# Changes to a nanobody directed at CutA

The target was the divalent-cation tolerance protein CutA from Blastopirellula.

Target sequence: MEAIIIYTTAASMEEAEHIADALVSGRLAACVQIMPGVRSVYNWRGKISQSEEVLCVIKTEAKRFKEIAQTVEQIHSYDVPELVAVPIVHGSINYLSWLNDQVGTES

Starting nanobody, numbered sequentially along its chain: QVQLQESGGGLVQPGSSLRLSCAASGFDFDEYTMAWVRQAPGKGPEWVSSISRGGLFTWYATSVKGRFSISRDNPSKTLYLQMNSLRPEDSAVYYCARFFRFRGQSDLEYRGQGTQVTVSS

Structure prediction before any mutation:
Amino acid sequence: MEAIIIYTTAASMEEAEHIADALVSGRLAACVQIMPGVRSVYNWRGKISQSEEVLCVIKTEAKRFKEIAQTVEQIHSYDVPELVAVPIVHGSINYLSWLNDQVGTES
Amino acid sequence: QVQLQESGGGLVQPGSSLRLSCAASGFDFDEYTMAWVRQAPGKGPEWVSSISRGGLFTWYATSVKGRFSISRDNPSKTLYLQMNSLRPEDSAVYYCARFFRFRGQSDLEYRGQGTQVTVSS
């Protein structure tokens, strides 16, 4: 098992909730935490820009990344959504077991 | 080459309905969020409605929410706008549009030639 966290940002709470429901109900993610009130600061066409976004923190396994990316891209209102992953290098045994049970191939 | 061709406009009375269509070609239609934009004489363009690439999510300007319904048929590469309870202030040229959306930014990339909607008694 290669547990990962995927970060994506949504334009609204409604969009984030739909992403979360699609990923969890489809057994692509074990958990999606939704954090509103995120202020993003970035360069856009040579100008420092800001926007308010909703952060989705997705707990899953590396083998699910491609399917998650495809699903998120179908839902997302952005043409280029943020979709980046980091490895979970340590986790409690019981939590990682539960995570694997949610997105593993065995039921 | 991206092409968008709108149809279905006309002259109607207040309270009437119209359904606009937009035929898309020259790009992979089902990979893009699509939108309707309108422009009345002497005014700037006004965003009306958008729909996600899979059709699952729809967004509406406050002025049309509850009266207009956006939809798409990806196999036929067609975008629709069902306009109900039309008002004189809905009179405008309606454009099918493809925006580029990145975080909180939106740029109009392409639009069609437009179809005229006139609501008058």
């Amino acid at each position: 098992m290669e547990a990962i966290i995927i970060y994506t940002t949504a334009a609204s709470m409604e969009e984030a909730e739909h992403i979360a429901d699609a990923l969890v109900s489809g057994r692509l993610a074990a958990c999606v935490q939704i954090m509103p009130g995120v202020r993003s600061v970035y360069n856009w066409r040579g100008k420092i820009s800001q926007s308010e976004e909703v952060l989705c923190v997705i707990k899953t396994e590396a083998k699910r990344f491609k399917e998650i990316a495809q699903t998120v891209e179908q839902i997302h209102s952005y043409d280029v959504p943020e979709l980046v992953a980091v490895p979970i290098v340590h986790g409690s045994i019981n939590y990682l077991s539960w995570l694997n049970d949610q997105v593993g191939t065995e039921s | 080459q991206v092409q968008l061709q709108e149809s279905g406009g006309g002259l109607v009375q207040p309270g009437s309905s119209l359904r606009l269509s937009c035929a898309a070609s020259g790009f992979d239609f089902d990979e893009y969020t699509m939108a309707w934009v309108r422009q009345a004489p002497g005014k700037g363009p006004e965003w009306v409605s958008s729909i996600s690439r899979g059709g699952l999510f729809t967004w509406y300007a406050t002025s049309v929410k509850g009266r207009f319904s956006i939809s798409r048929d990806n196999p036929s590469k067609t975008l629709y706008l069902q306009m109900n309870s039309l008002r004189p202030e809905d009179s405008a040229v309606y454009y099918c549009a493809r925006f580029f959306r990145f975080r909180g930014q939106s740029d109009l990339e392409y639009r069609g030639q437009g179809t005229q909607v006139t609501v008058s008694s």

All structures and outcomes here were computed rather than measured, and experiments might show otherwise.

## Thr33Ser, Ser52Gly and Gly104Leu

The first variant combined Thr33Ser in CDR1, Ser52Gly in CDR2 and Gly104Leu in CDR3. The original residues only grazed the target: Thr33 at His76, Ser77 and Asp79, Ser52 at Gln74 and Ile75, and Gly104 at Tyr42, Ser51 and Tyr78. The complex was predicted to be far looser than with the starting design. No reliable pose emerged, and no single change could be blamed.

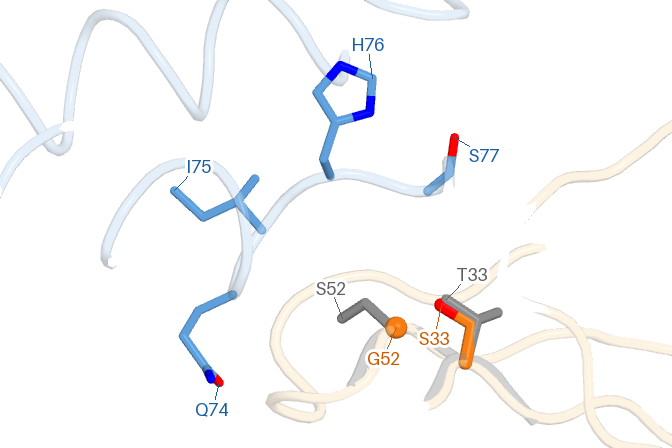
Thr33Ser and Ser52Gly laid onto the starting pose, with old side chains gray, new ones orange and target residues Gln74 to Ser77 blue. The close-ups each come from a single predicted structure, whose polar contacts are dashed; the text goes by what most predictions agree on, which may be fewer bonds.

## Ser52Met

Ser52Met lengthened the small CDR2 residue beside the target's Gln74 and Ile75. It left the nanobody a much weaker predicted binder. The model could not place it with confidence; methionine may have needed more room than this helix end allowed.

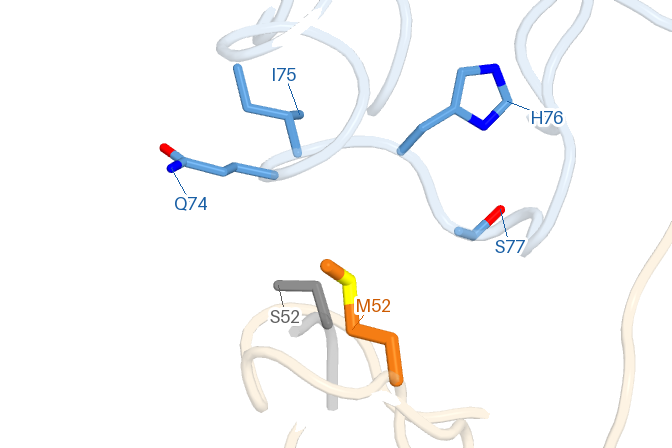
Ser52Met beside target residues Gln74 to Ser77.

## Gly104Val

Gly104Val added a branched side chain where CDR3 brushed the target's Tyr42, Ser51 and Tyr78. Predicted affinity fell sharply. No dependable structure resulted, but valine could have crowded the target or restricted a backbone shape open to glycine.

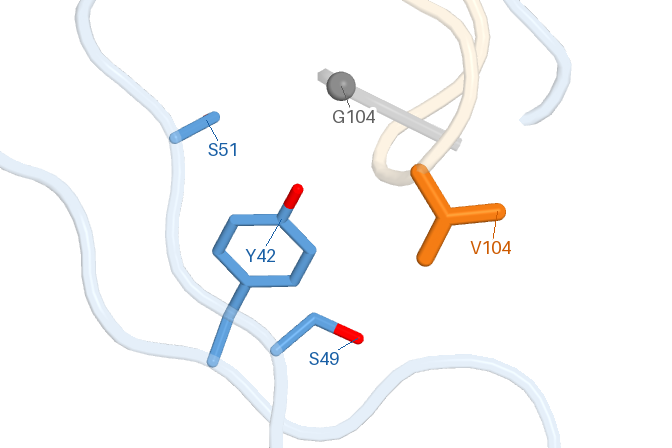
Gly104Val near target Tyr42, Ser49 and Ser51.

## Gly104Glu

Gly104Glu put an acidic side chain at the same lightly touching position. When evaluated, it hurt predicted binding. The pose was uncertain, although a loss with both glutamate and valine suggested a problem of size or loop shape more than polarity.

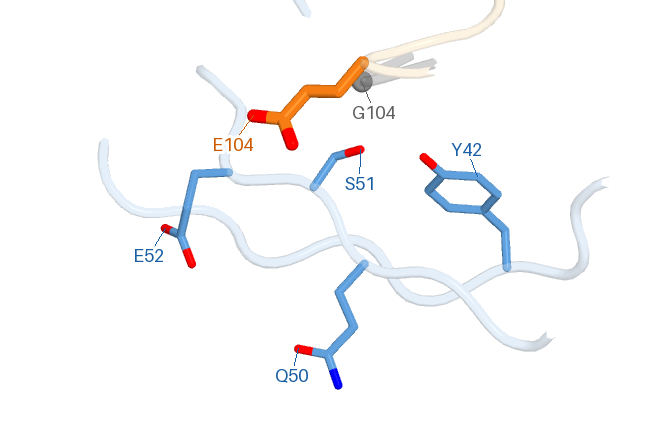
Gly104Glu with target Tyr42, Gln50, Ser51 and Glu52.

## Tyr32Arg, Phe57Thr and Gly104Ala

This variant joined Tyr32Arg, Phe57Thr and Gly104Ala. In CDR1, Tyr32 had skimmed target Asp79, while Phe57 in CDR2 had rested against target His18 and Ile75. Relative to the best design so far, still the starting one, modelled binding was about the same, and the changes were not kept.

Arg32 and Ala104 retained the light contacts of their predecessors. Thr57 exchanged packing for a hydrogen bond to the target's Ile75 backbone, and binder Thr33 gained one to Asp79. Alanine apparently fitted, though gains and losses may have cancelled.

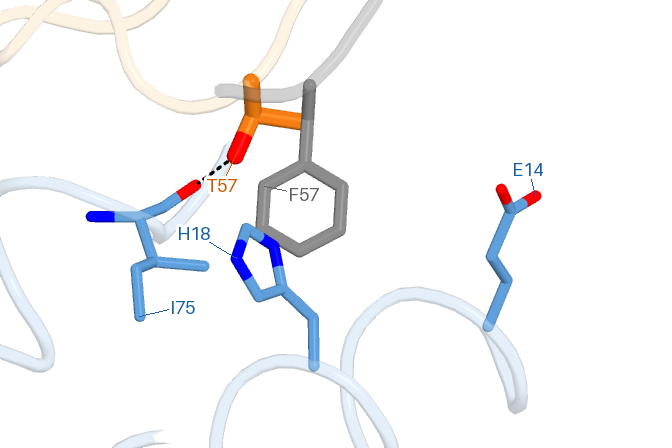
Phe57Thr near target Glu14, His18 and Ile75.

## Arg103Asn

Arg103Asn removed a CDR3 arginine that formed salt bridges with target Glu53 and Glu82, lay against Tyr42, Glu53 and Tyr78, and made a backbone hydrogen bond to Tyr78. The complex was expected to be far looser. No convincing pose was found; short, neutral asparagine presumably could neither reach nor complement the acidic pair.

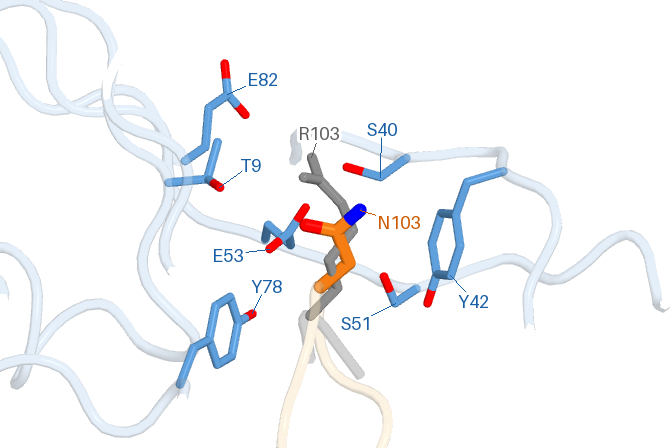
Arg103Asn among target residues including Tyr42, Glu53, Tyr78 and Glu82.

## Phe100Leu

Phe100Leu replaced a CDR3 ring nestled against the target's Trp44, Asp79 and Val80. It made the nanobody a far weaker binder in the prediction. Its placement was unresolved, but since leucine is also hydrophobic, the patch probably needed the broad, flat face of a ring.

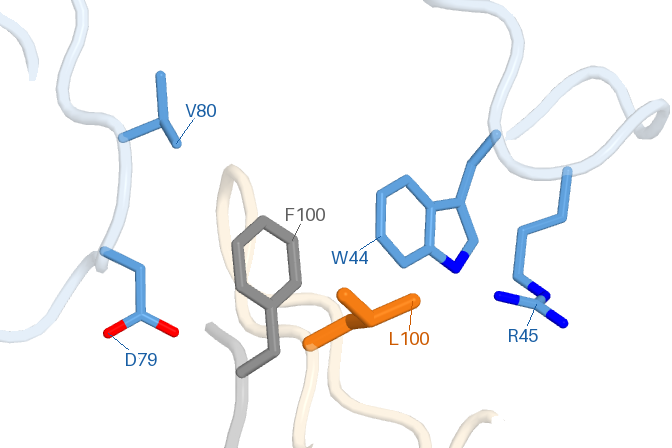
Phe100Leu with target Trp44, Arg45, Asp79 and Val80.

## Arg101Asp, Phe102Tyr and Asp107Trp

Arg101Asp, Phe102Tyr and Asp107Trp all fell in CDR3. The backbone of Arg101 had hydrogen-bonded to target Asp79, Phe102 had packed against target Tyr42, Trp44 and Val80, and Asp107 had formed a salt bridge with target Arg45. Computed affinity was greatly reduced. Without a trustworthy pose, repulsion from Asp79, a poorly accommodated hydroxyl and the lost salt bridge all remained possible causes.

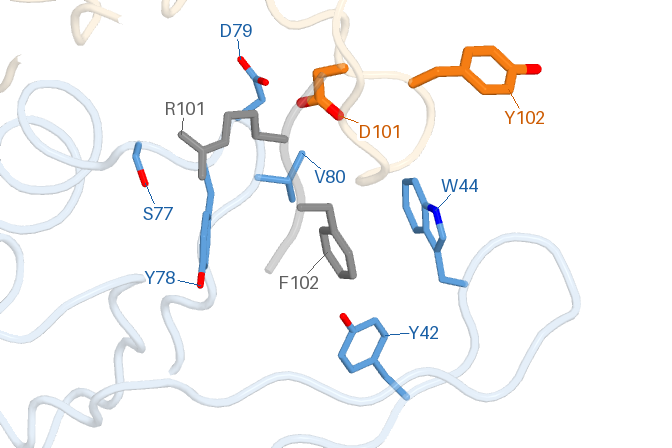
Arg101Asp and Phe102Tyr laid onto the earlier pose, near target Tyr42, Trp44, Asp79 and Val80.

## Glu31Thr, Gly54His and Phe100Lys

Glu31Thr altered a CDR1 residue without lasting target contact, Gly54His a CDR2 residue grazing target Gln74, and Phe100Lys the ring against target Trp44, Asp79 and Val80. Together they hurt modelled binding. The pose was unsettled. A charge on that largely hydrophobic patch was a plausible cause, but was not tested alone.

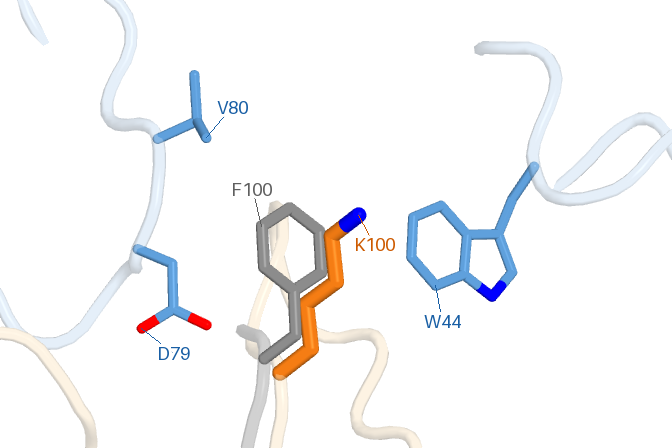
Phe100Lys beside target Trp44, Asp79 and Val80.

## Gly104Leu

Gly104Leu, now on its own, replaced the glycine near target Tyr42, Ser51 and Tyr78. Relative to the best design so far, predicted binding deteriorated severely. No clear pose emerged, and bulk again seemed unwelcome here. This change could have sufficed to explain the first variant's loss.

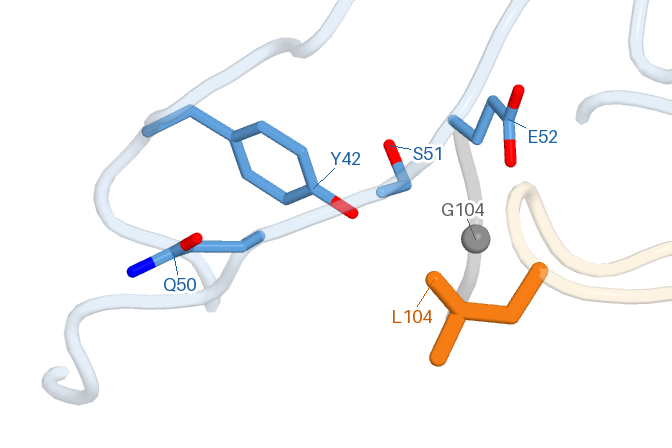
Gly104Leu near target Tyr42, Gln50, Ser51 and Glu52.

## Arg101Ile

Arg101Ile changed the CDR3 residue that held target Asp79 through its backbone. The complex was predicted to be about as tight as before, and arginine was retained. Ile101 preserved the backbone hydrogen bonds and leaned on target Tyr78, suggesting that the positive charge was dispensable.

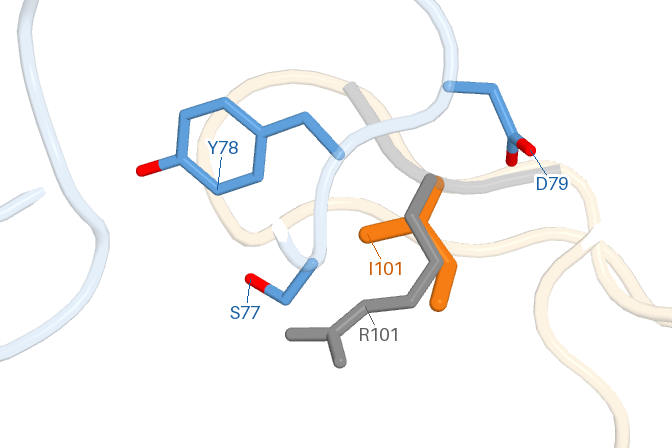
Arg101Ile along target Ser77, Tyr78 and Asp79.

## Gln105Trp

Gln105Trp replaced a CDR3 glutamine that hydrogen-bonded to target Tyr42 and lay against Tyr42 and Trp44. It left a weaker predicted binder. Its contacts could not be established; the rigid indole may have fitted poorly where a slender polar chain had lain.

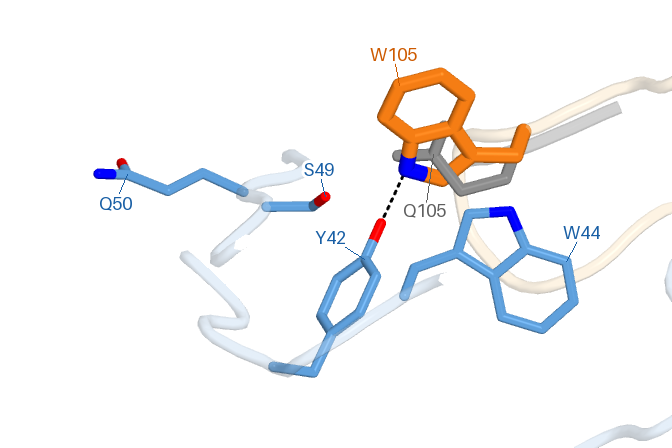
Gln105Trp with target Tyr42, Trp44, Ser49 and Gln50.

## Leu56Tyr, Phe100Ala and Gln105His

Leu56Tyr altered a CDR2 contact with target His18, while Phe100Ala and Gln105His altered CDR3 residues that both touched target Trp44. Expected affinity dropped steeply. No reliable pose was obtained. Losing the Phe100 ring matched the earlier losses at that position, though the other changes may have contributed.

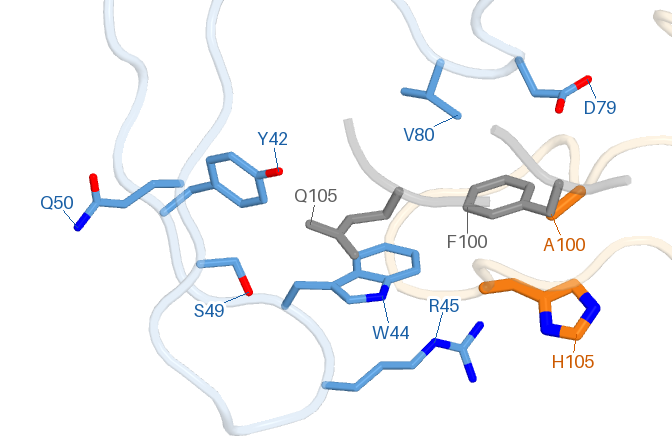
Phe100Ala and Gln105His laid onto the earlier pose, with target Tyr42, Trp44, Asp79 and Val80.

## Arg101Ser

Arg101Ser shortened the residue whose backbone bonded to target Asp79. On evaluation, it harmed predicted binding. The model gave no secure placement. Because isoleucine had been tolerated, a substantial side chain may have been needed to support the loop or shelter its hydrogen bonds.

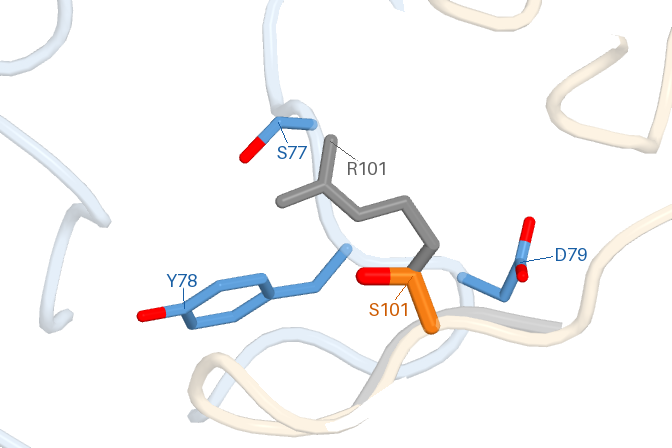
Arg101Ser along target Ser77, Tyr78 and Asp79.

## Tyr32His, Thr33Ser and Phe99Ile

Tyr32His and Thr33Ser in CDR1 accompanied Phe99Ile in CDR3. Each original residue had made only glancing contact with target Asp79. Relative to the best design so far, predicted binding improved, and all three changes were carried forward.

Ser33 made hydrogen bonds to Asp79, including through its backbone, while His32 and Ile99 stayed peripheral. Binder Phe57 gained packing against target Ser77, and binder Asp107 against Arg45, whereas binder Arg53 lost its packing against Gln74. Closer engagement of Asp79 may have helped, but no change was isolated.

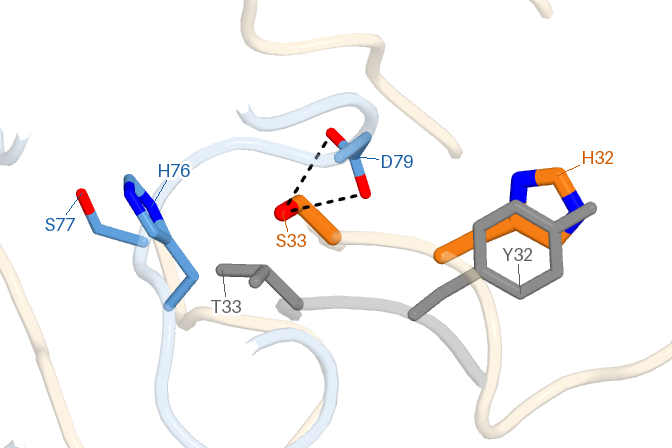
Thr33Ser and Tyr32His near target His76, Ser77 and Asp79.

## Phe57Trp

Phe57Trp enlarged a CDR2 ring that now rested on target Glu14, Glu15, Ile75 and Ser77. The complex was predicted to be tighter, and this variant became the best design so far.

Trp57 packed against Glu14, Glu15 and Ser77 and hydrogen-bonded to the Ile75 backbone, although binder Asp107 lost its packing against target Arg45. Threonine had bonded to the same backbone in a combined variant without net gain, so the indole's advantage probably lay in offering both a donor and a broad surface.

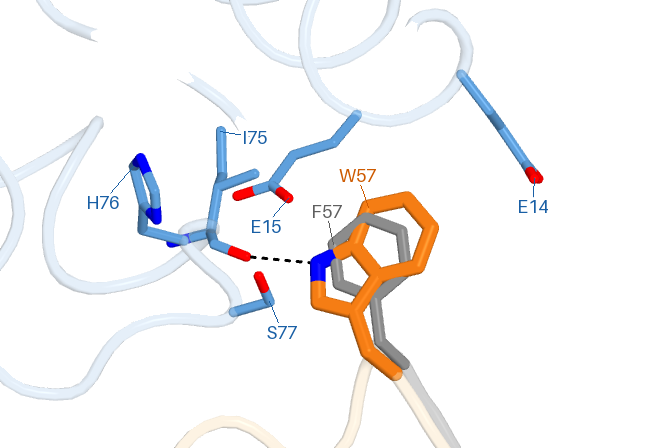
Phe57Trp among target Glu14, Glu15, Ile75 and Ser77.

## Gln105Arg

Gln105Arg replaced the glutamine lying against target Tyr42 and Trp44. It left an about equally good predicted binder and was not adopted. Arg105 kept that packing and the hydrogen bond to Tyr42, adding another to the target's Gln50 backbone. A flexible polar chain apparently suited the site better than tryptophan, but the contacts did not explain why the added bond brought no gain.

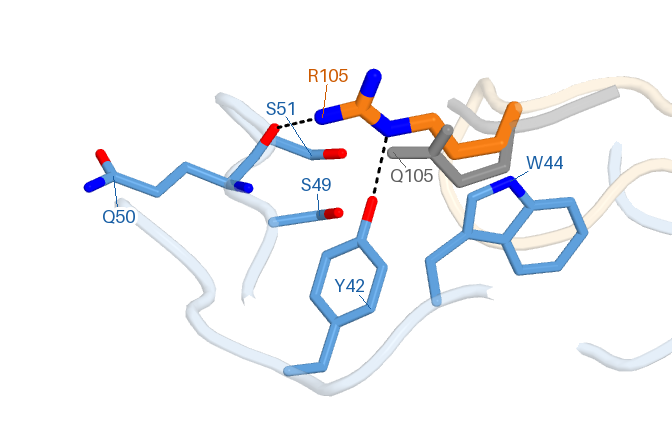
Gln105Arg with target Tyr42, Trp44 and Gln50.

## His32Tyr, Ser33Tyr and Arg103Ser

This variant combined His32Tyr, Ser33Tyr and Arg103Ser. His32 had brushed target Asp79, Ser33 had hydrogen-bonded to it, and Arg103 had paired with target Glu53 and Glu82 while contacting Tyr42 and Ser51. Predicted affinity was much reduced. No credible pose remained. Removal of the salt bridges was a likely cause, as with Arg103Asn, though Tyr33 might also have crowded Asp79.

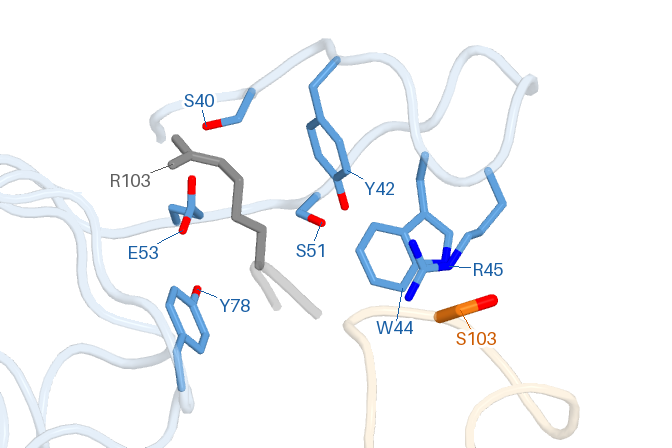
Arg103Ser laid onto the earlier pose, near target Tyr42, Ser51, Glu53 and Tyr78.

## The design with Tyr32His, Thr33Ser, Phe57Trp and Phe99Ile

The best design overall carried these four changes and was predicted to bind far better than the starting nanobody. Its interface was modelled with moderate confidence.

Final sequence: QVQLQESGGGLVQPGSSLRLSCAASGFDFDEHSMAWVRQAPGKGPEWVSSISRGGLWTWYATSVKGRFSISRDNPSKTLYLQMNSLRPEDSAVYYCARIFRFRGQSDLEYRGQGTQVTVSS

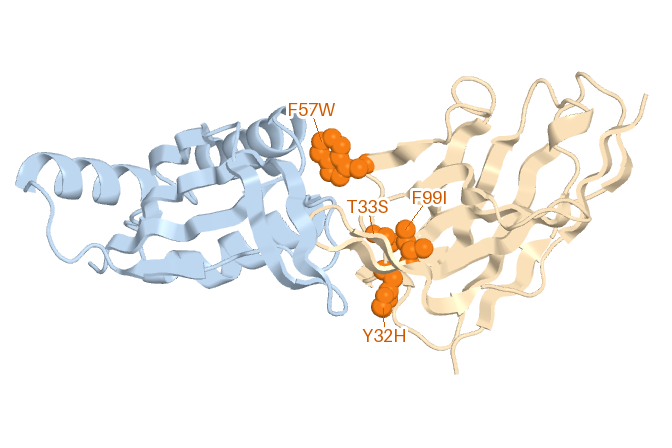
The whole final complex, with the target pale blue, the binder pale orange and side chains differing from the start as orange spheres.

## What the predictions favored against CutA

CDR3 carried much of the modelled interface. The predictions favored arginine at binder position 103, facing target Glu53 and Glu82, and phenylalanine at 100, against target Trp44 and Val80. Binder Phe102 shared that patch and Asp107 paired with target Arg45, though neither was changed alone. Position 101 bonded through its backbone and accepted arginine or isoleucine, while 105 suited a long, flexible polar residue beside target Tyr42.

Predicted gains came around this core, from tryptophan at 57 near the target's Ile75 backbone and from serine at 33 facing Asp79, the latter only as tested together with His32 and Ile99. The predictions argued against shortening Arg103, removing the Phe100 ring, or introducing methionine at 52, serine at 101 or tryptophan at 105. At 104 they favored keeping glycine, or at most alanine.